Client: The target is an OB domain-containing protein from Candidatus Nanohaloarchaea.

Target sequence: MRNSRILIVASTFLLLLSVSSHEQIKETEIHDIQPQDIGEKLKIRGTVVSFSKYGATTMMTISDNTGILKAVSFDSNKRFSTGQRIEARGKVTMYEGKLEVVIDSVSRV

Starting nanobody, numbered sequentially along the chain: QVQLVESGGGLVQPGRSLRLSCAASGYIDSDDVMAWYRQAPGKQRELVASINNNGVTYYADSVKGRFTISRDNGKNTVYLQMNSLKPEDTAVYYCNVDGNDYWGQGTQVTVSS

Predicted complex (target, then binder):
């Protein structure tokens, strides 16, 4: 009886974790990002292949297995290096006729 | 969007070298990154090397020290010098550029004794 209640609570907790993870922003491959996605938030995983700072603005280029994408961060406190695997979350925008992502958050993978 | 044509692949013995070329037609922004990828049968395409307009490079660990990427911005051309080739380098090699959605046909590299 006590083990059944512990199992029920654990099962409910696992279900809540599963539901929470299901609501996460979709991981998107770079080649799937289209002009109709402008304004949408998405998540990409890739390698930082180029990185430059201009004042508080960070420009980086991210590559995954499908393509190459520019990403912009206005958070001057983030540290980046070439070769780093990252997960970037942000909003699809267009700059000078090319799609890019304005980053909300970046984490190491 | 640009069209990309890969060339220079072939059949070589292990330990030999090949030099791949990638010619882009159309406009390439001067600050765009160009990169090489490869895809072996039954595997996902993987990034091999990249170079920006300032000569900053990236290499996958599996090719570091053996492959060299270079770029001729006047001709919109990127190269991959592949030295000390191994059987695991066997793949179709593709190039692409920042923001480009379409891939070329690639060039086959086969390393076999």
């Amino acid at each position: 009886m006590r083990n059944s209640r512990i199992l029920i609570v654990a099962s409910t907790f696992l279900l809540l974790l599963s539901v929470s993870s299901h609501e996460q922003i979709k991981e998107t491959e770079i080649h799937d990002i289209q002009p109709q996605d402008i304004g949408e938030k998405l998540k990409i995983r890739g390698t930082v292949v180029s990185f430059s700072k201009y004042g508080a603005t960070t420009m980086m280029t991210i590559s995954d297995n499908t393509g190459i994408l520019k990403a912009v961060s206005f958070d001057s406190n983030k540290r980046f290096s070439t070769g780093q695997r990252i997960e970037a979350r942000g909003k699809v925008t267009m700059y000078e006729g090319k799609l890019e992502v304005v980053i909300d958050s970046v984490s190491r993978v | 969007q640009v069209q990309l044509v890969e060339s220079g692949g072939g059949l070589v013995q292990p330990g030999r070298s090949l030099r791949l070329s990638c010619a882009a037609s159309g406009y390439i922004d001067s600050d765009d990154v160009m990169a090489w990828y490869r895809q072996a049968p039954g595997k996902q395409r993987e990034l091999v090397a990249s170079i920006n307009n300032n000569g900053v490079t990236y290499y996958a660990d599996s090719v570091k020290g053996r492959f060299t990427i270079s770029r001729d911005n006047g001709k919109n051309t990127v190269y991959l010098q592949m030295n000390s080739l191994k059987p695991e380098d066997t793949a179709v090699y593709y190039c692409n550029v920042d923001g480009n959605d379409y891939w070329g046909q690639g060039t086959q590299v086969t390393v076999s004794s």

Consultant: All structures and binding outcomes here are predictions, with no measurements behind them.

Client: The first round makes two replacements in the binder, p.Tyr27His and p.Asp98Pro. What do they do?

Consultant: Tyr27 in CDR1 has no lasting contact, while Asp98 in CDR3 rests against target Ile68 and forms a salt bridge with Lys70. The pair comes out ahead in the prediction and is kept. His27 stays free, and Pro98 retains Ile68 but gives up the bridge. Binder Asp29 gains a salt bridge to target Lys98, and Tyr37 a hydrogen bond to the backbone of target Asp64. Proline may stiffen the loop usefully, but this round cannot divide the credit.

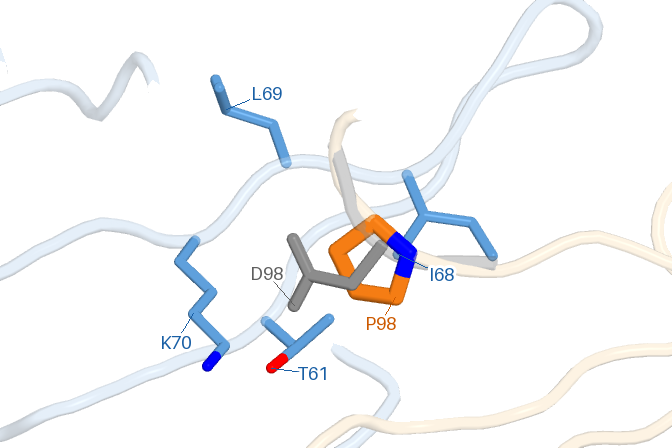
The p.Asp98Pro site near target Thr61, Ile68, Leu69 and Lys70, with the old side chain gray, the new one orange and target residues blue. The close-ups each come from a single predicted structure, whose polar contacts are dashed; the discussion ignores those that don't recur across predictions.

Client: What about p.Asn54Glu in CDR2?

Consultant: Asn54 has no regular partner on the target. The replacement is predicted to be harmless, though no help, so Asn54 stays. Glutamate finds no partner either and probably faces solvent.

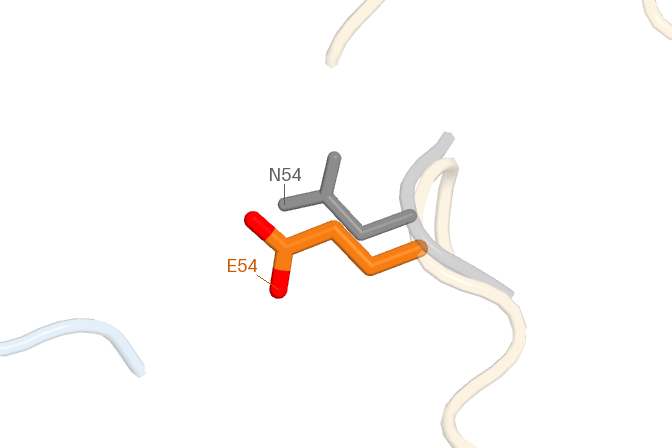
The p.Asn54Glu site, with no target residue near enough to draw.

Client: And p.Asp31Tyr in CDR1?

Consultant: Asp31 forms a salt bridge with target Lys70. Predicted affinity decreases. Tyrosine leans on target Lys98, but binder Asp29 and Asp32 lose their bridges to that lysine, and binder Leu47 leaves target Ser63. A bulky neutral ring seems to disturb the charge pairing around it.

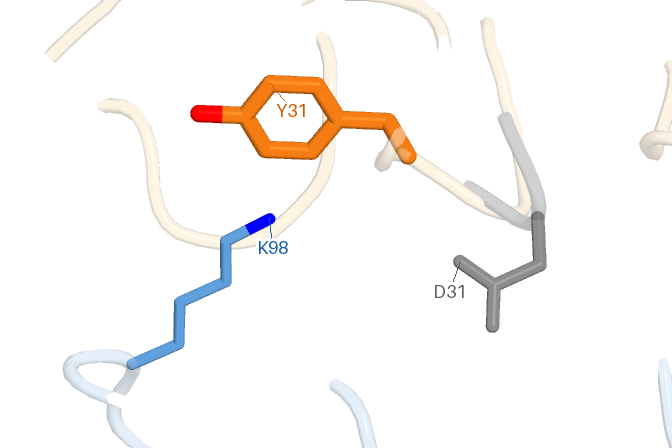
The p.Asp31Tyr site beside target Lys98, with the old binder laid onto the new pose.

Client: How do p.Val97Trp and p.Gly99Pro fare together?

Consultant: Both lie in CDR3, where Val97 grazes target Ile68 and Gly99 hydrogen-bonds to it, backbone to backbone. The modelled interaction gets much weaker, with no reliable binding arrangement. Proline lacks a backbone NH and tryptophan needs far more room, so either could upset the loop.

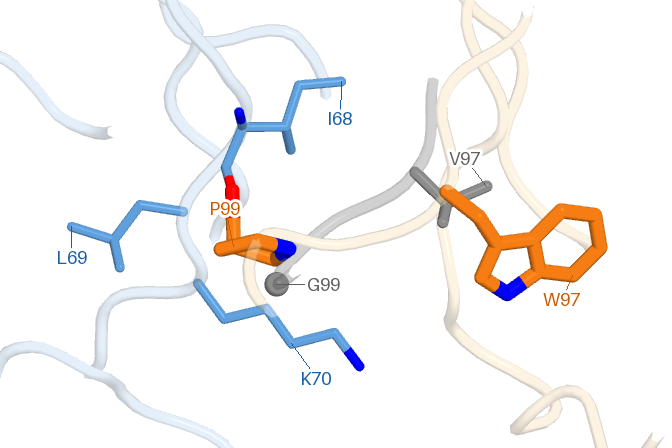
The p.Val97Trp and p.Gly99Pro sites with target Ile68, Leu69 and Lys70.

Client: What happens with p.Asn96Gly?

Consultant: Asn96, at the base of CDR3, only brushes target Ile68. This variant comes out far behind in the prediction, and its placement becomes uncertain. So faint a contact doesn't explain that; perhaps asparagine supports a loop shape that flexible glycine cannot hold.

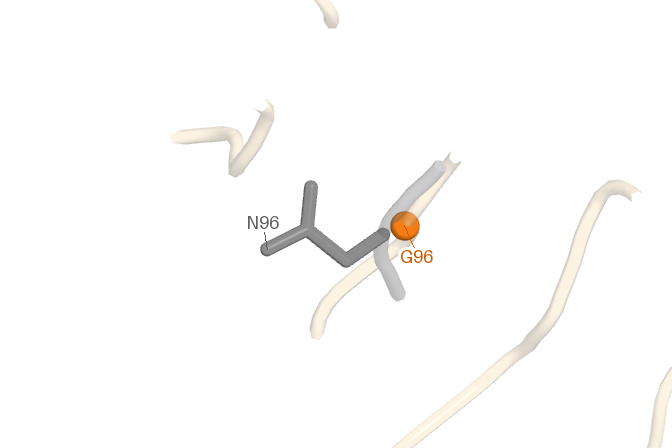
The p.Asn96Gly site, with no target residue within drawing range.

Client: Next is p.Asn52Gln, in CDR2.

Consultant: Asn52 hydrogen-bonds to target Ser50. Lengthening it is predicted to be harmful. Glutamine touches that serine without the bond, and binder Asp31, Tyr37 and Leu47 lose links to target Lys70, Asp64 and Ser63, respectively. The extra methylene probably carries the amide past its partner.

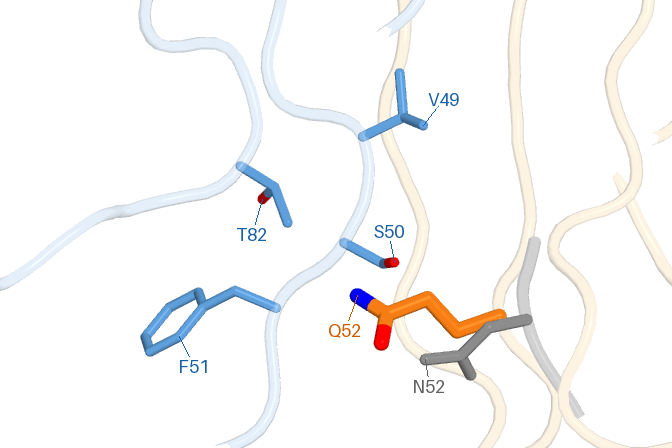
The p.Asn52Gln site with target Val49, Ser50, Phe51 and Thr82.

Client: What of p.Val33His with p.Pro98Tyr?

Consultant: Val33 in CDR1 sits against target Val49 and Thr61, and Pro98 against Ile68. Predicted affinity decreases sharply, and the model cannot place the binder with confidence. Two larger rings may crowd a close-fitting surface, though neither is tested alone.

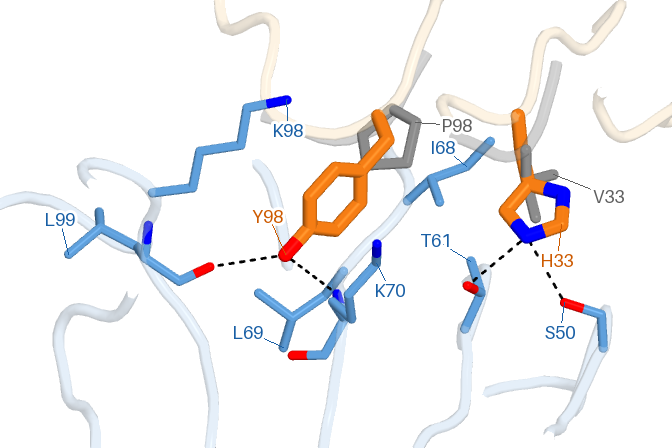
The p.Val33His and p.Pro98Tyr sites near target Ser50, Thr61, Ile68 and Lys70.

Client: And p.Ser50Asp with p.Thr57Trp, both in CDR2?

Consultant: Binder Ser50 lightly touches target Val49, and Thr57 skims target Thr82. The combination is predicted to be very harmful, leaving no dependable complex. A charge beside a hydrophobic valine could be costly, as could tryptophan's bulk.

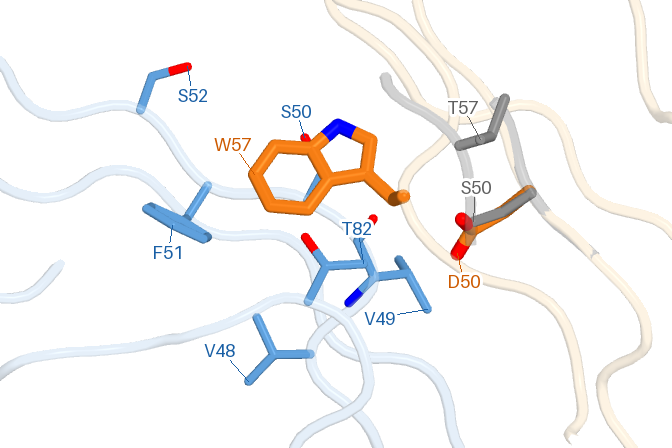
The p.Ser50Asp and p.Thr57Trp sites near target Val49, Ser50 and Thr82, with the variant laid onto the earlier design's pose.

Client: Suppose p.Ser50Asp comes with p.Asn52Leu instead?

Consultant: Binder Ser50 has that light contact with target Val49, and Asn52 its hydrogen bond to the target's Ser50. This pair falls far behind in the prediction, again without a trustworthy arrangement. The shared aspartate is a suspect, but leucine also removes a hydrogen-bonding side chain, so the cause stays open.

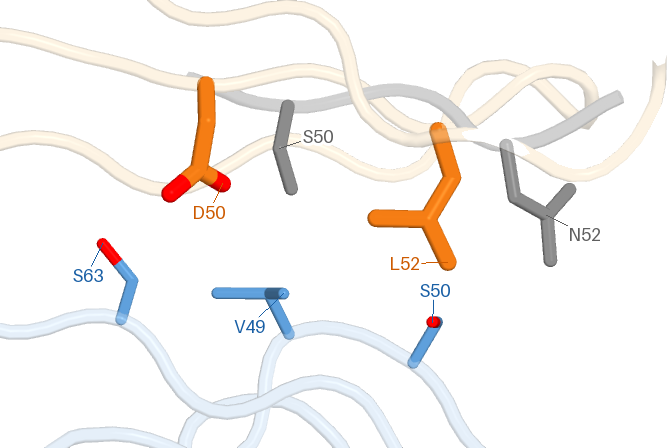
The p.Ser50Asp and p.Asn52Leu sites with target Val49, Ser50 and Ser63.

Client: What does p.Asp101Ile do in CDR3?

Consultant: Asp101 makes no sustained contact. The modelled interaction gets much stronger, and this becomes the best design so far. Isoleucine settles against target Pro35 and Leu99, and the binder shifts. Its Pro98 now also meets target Thr61 and Leu69, and its Tyr37 lies against Gly67.

The shift costs the salt bridges from binder Asp29 to target Lys98 and from Asp31 to Lys70, plus Tyr37's hydrogen bond to target Ser63. Covering a hydrophobic patch that aspartate suits poorly apparently outweighs those losses.

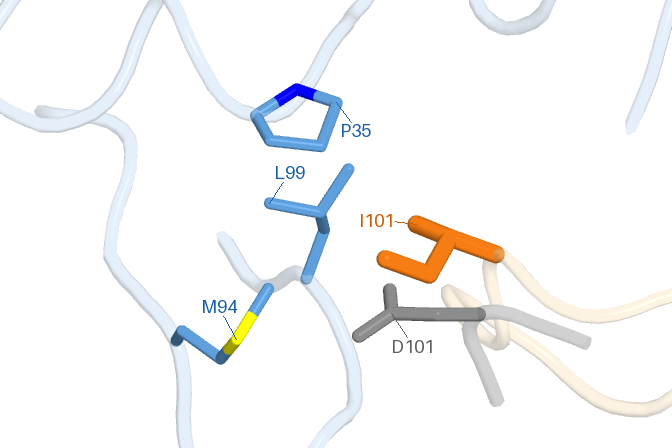
The p.Asp101Ile site with target Pro35, Met94 and Leu99, with the old binder laid onto the new pose.

Client: On that design, how about p.Val33Leu with p.Asn96Asp?

Consultant: Val33 now nestles among target Val49, Thr61 and Ile68, while Asn96 grazes Ile68. Predicted affinity decreases greatly, and no convincing complex emerges. Leucine may fit badly, or the new charge may be unwelcome near the hydrophobic Ile68.

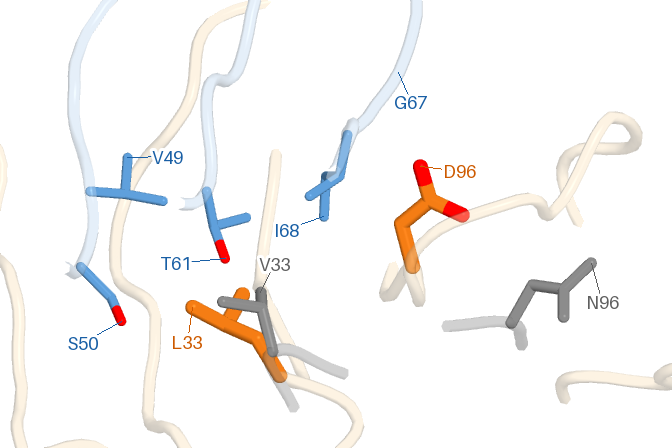
The p.Val33Leu and p.Asn96Asp sites with target Val49, Thr61, Gly67 and Ile68.

Client: What if the replacement is p.Val33Ser?

Consultant: It starts from the same valine contacts, with target Val49, Thr61 and Ile68. In the prediction, serine comes out far behind. It only skims those residues and target Ser50, and binder Pro98 loses target Thr61. Binder Asp31 regains target Lys70 and Asn52 gains contact with the target's Ser50, but that is not enough. A small polar side chain probably leaves this largely nonpolar spot underfilled.

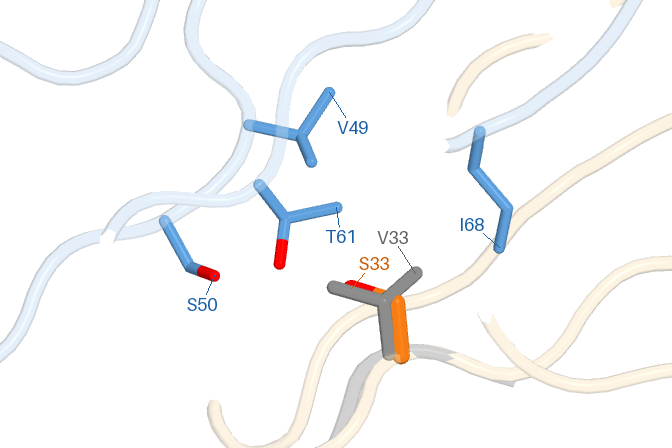
The p.Val33Ser site with target Val49, Ser50, Thr61 and Ile68.

Client: And p.His27Phe with p.Ala35Leu, both in CDR1?

Consultant: His27 has marginal contact with target Lys98, and Ala35 with Ile68. Together the replacements are predicted to be very harmful, and the binder's position becomes unreliable. Leucine may be too large for the space beside Ile68, but phenylalanine's part cannot be separated out.

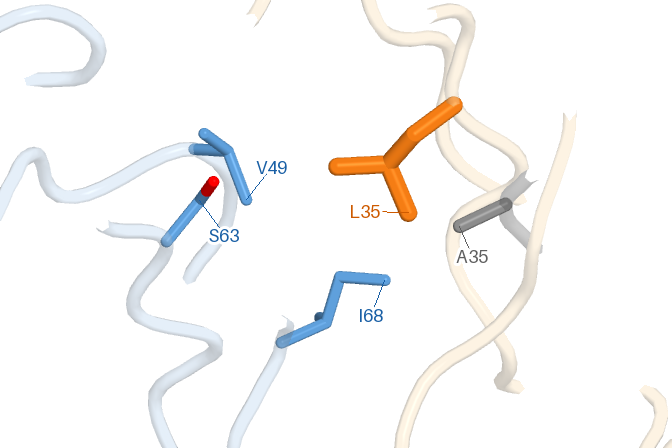
The p.Ala35Leu site with target Val49, Ser63 and Ile68.

Client: How does p.Val33Leu do by itself?

Consultant: Valine bridges target Val49, Thr61 and Ile68. With leucine, the modelled interaction gets much weaker. It still reaches Val49 and Ile68 but loses Thr61. Taken with the serine result, this suggests that the site needs valine's compact, branched shape as well as its hydrophobicity.

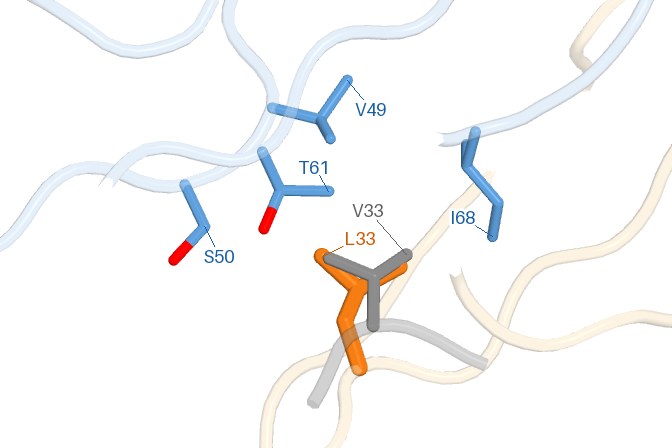
The p.Val33Leu site with target Val49, Ser50, Thr61 and Ile68.

Client: What about restoring the original residue with p.Pro98Asp?

Consultant: Pro98 lies against target Thr61, Ile68 and Leu69. The reversal comes out behind in the prediction. Aspartate hydrogen-bonds to Thr61, forms a salt bridge with Lys70 and keeps Ile68, but loses Leu69. Binder His27 also gains hydrogen bonds to target Glu96 and Lys98, and binder Gln44 meets target His31. Despite these additions, proline is favored here, perhaps because it is rigid and costs less to bury than a charge.

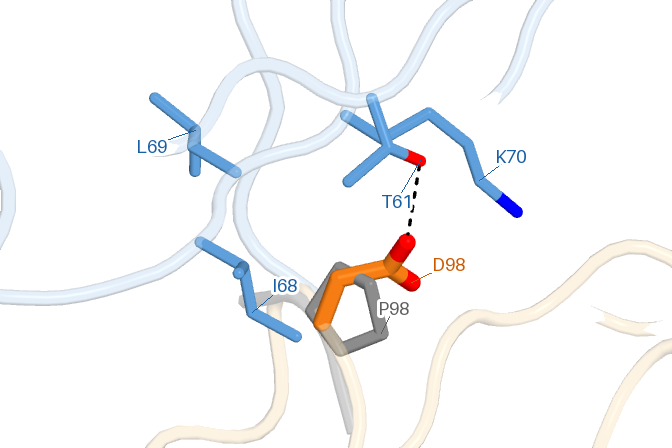
The p.Pro98Asp site with target Thr61, Ile68, Leu69 and Lys70.

Client: What follows from p.Asp29Arg in CDR1?

Consultant: Asp29 is only loosely in touch with target Lys70 and Lys98. Predicted affinity decreases. Arginine forms salt bridges with target Glu96 and Glu100 and lies along Tyr95, while binder Tyr58 picks up target Thr47. However, the arginine also presses against the positively charged Lys70, and that repulsion may outweigh the gains.

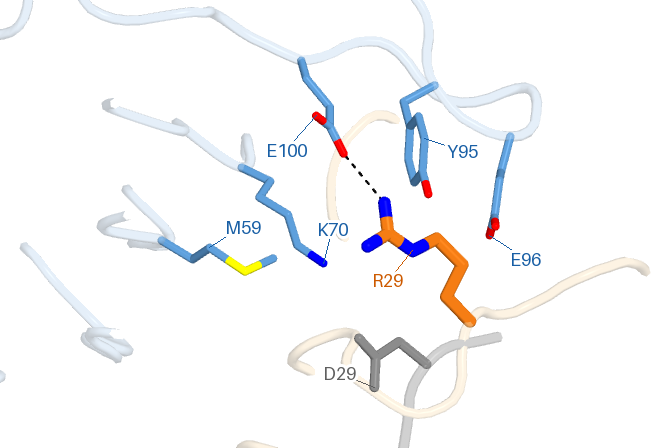
The p.Asp29Arg site with target Lys70, Tyr95, Glu96 and Glu100.

Client: And p.His27Arg?

Consultant: His27 just brushes target Lys98. The modelled interaction gets weaker. Arginine does no more than brush it too, and binder Tyr58 gains target Thr47. These contacts don't explain the decline, although added positive charge near a lysine could contribute.

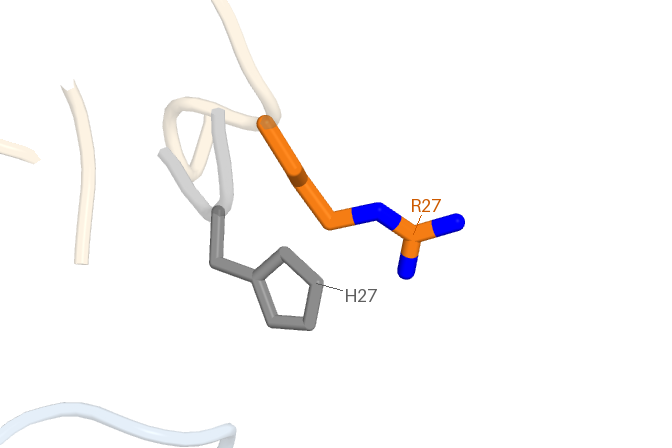
The p.His27Arg site, with the old binder laid onto the new pose and no target residue close enough to draw.

Client: What does p.Tyr58Asn do in CDR2?

Consultant: In the best design so far, Tyr58 has no persistent contact. The replacement is predicted to be helpful and is kept. Asparagine rests against target Val49, binder Leu47 gains target Ile68, and His27 forms a backbone hydrogen bond with target Lys98. The smaller side chain may let the binder seat more closely.

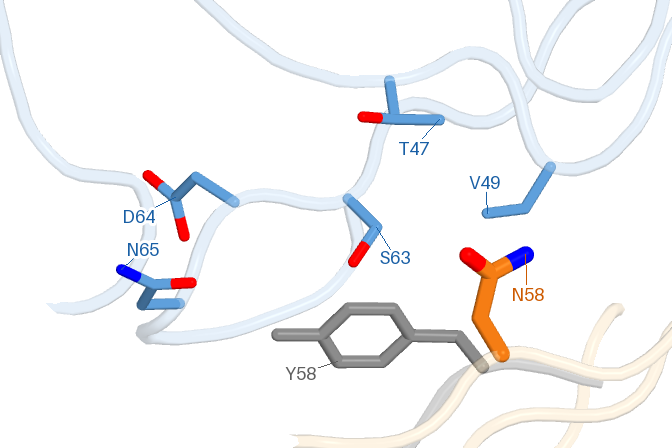
The p.Tyr58Asn site with target Thr47, Val49, Ser63, Asp64 and Asn65.

Client: Which design is best overall?

Consultant: The one carrying p.Tyr27His, p.Tyr58Asn, p.Asp98Pro and p.Asp101Ile. It comes out far ahead of the start in the prediction, with a confidently modelled interface.

Its sequence is: QVQLVESGGGLVQPGRSLRLSCAASGHIDSDDVMAWYRQAPGKQRELVASINNNGVTNYADSVKGRFTISRDNGKNTVYLQMNSLKPEDTAVYYCNVPGNIYWGQGTQVTVSS

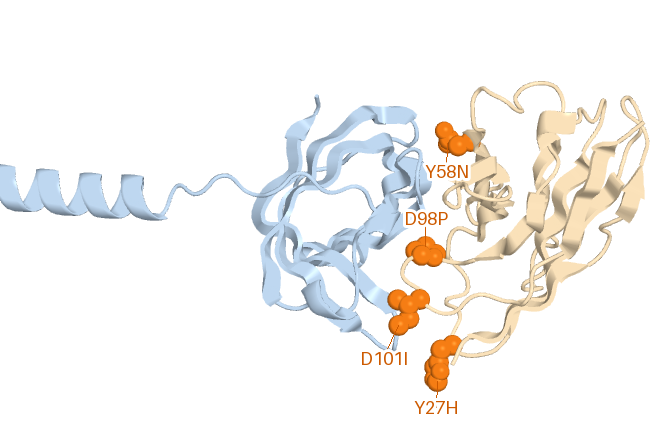
The whole final complex, with the target pale blue, the binder pale orange and side chains that differ from the start shown as orange spheres.

Client: So what does this target want from a binder?

Consultant: The predictions favor closely fitted nonpolar contact around target Val49, Thr61, Ile68 and Leu69. Valine at binder position 33 and proline at 98 suit it, supported by Ala35 and framework Tyr37 and Leu47. A hydrophobic side chain at binder position 101, here isoleucine, covers target Pro35 and Leu99 and brings the largest predicted gain.

Around that core, they favor short polar residues. Binder Asn52 hydrogen-bonds to the backbone of target Val49, with Asn58 against the same residue. Binder Asp29 and Asp32 pair with target Lys70, Asp32 also with Lys98, and Asp31 hydrogen-bonds to target Tyr54. Binder Gly99 bonds to target Leu99 through their backbones.

In the binder, the predictions argue against serine or leucine at 33, glycine at 96, glutamine at 52, tyrosine at 31, aspartate at 98 and arginine at 27 or 29. Bulk at 35, 57 or 97, aspartate at 50 and proline at 99 are suspect, but appear only in combinations. Extra salt bridges alone do not raise predicted affinity here; shape and hydrophobic fit seem to matter more.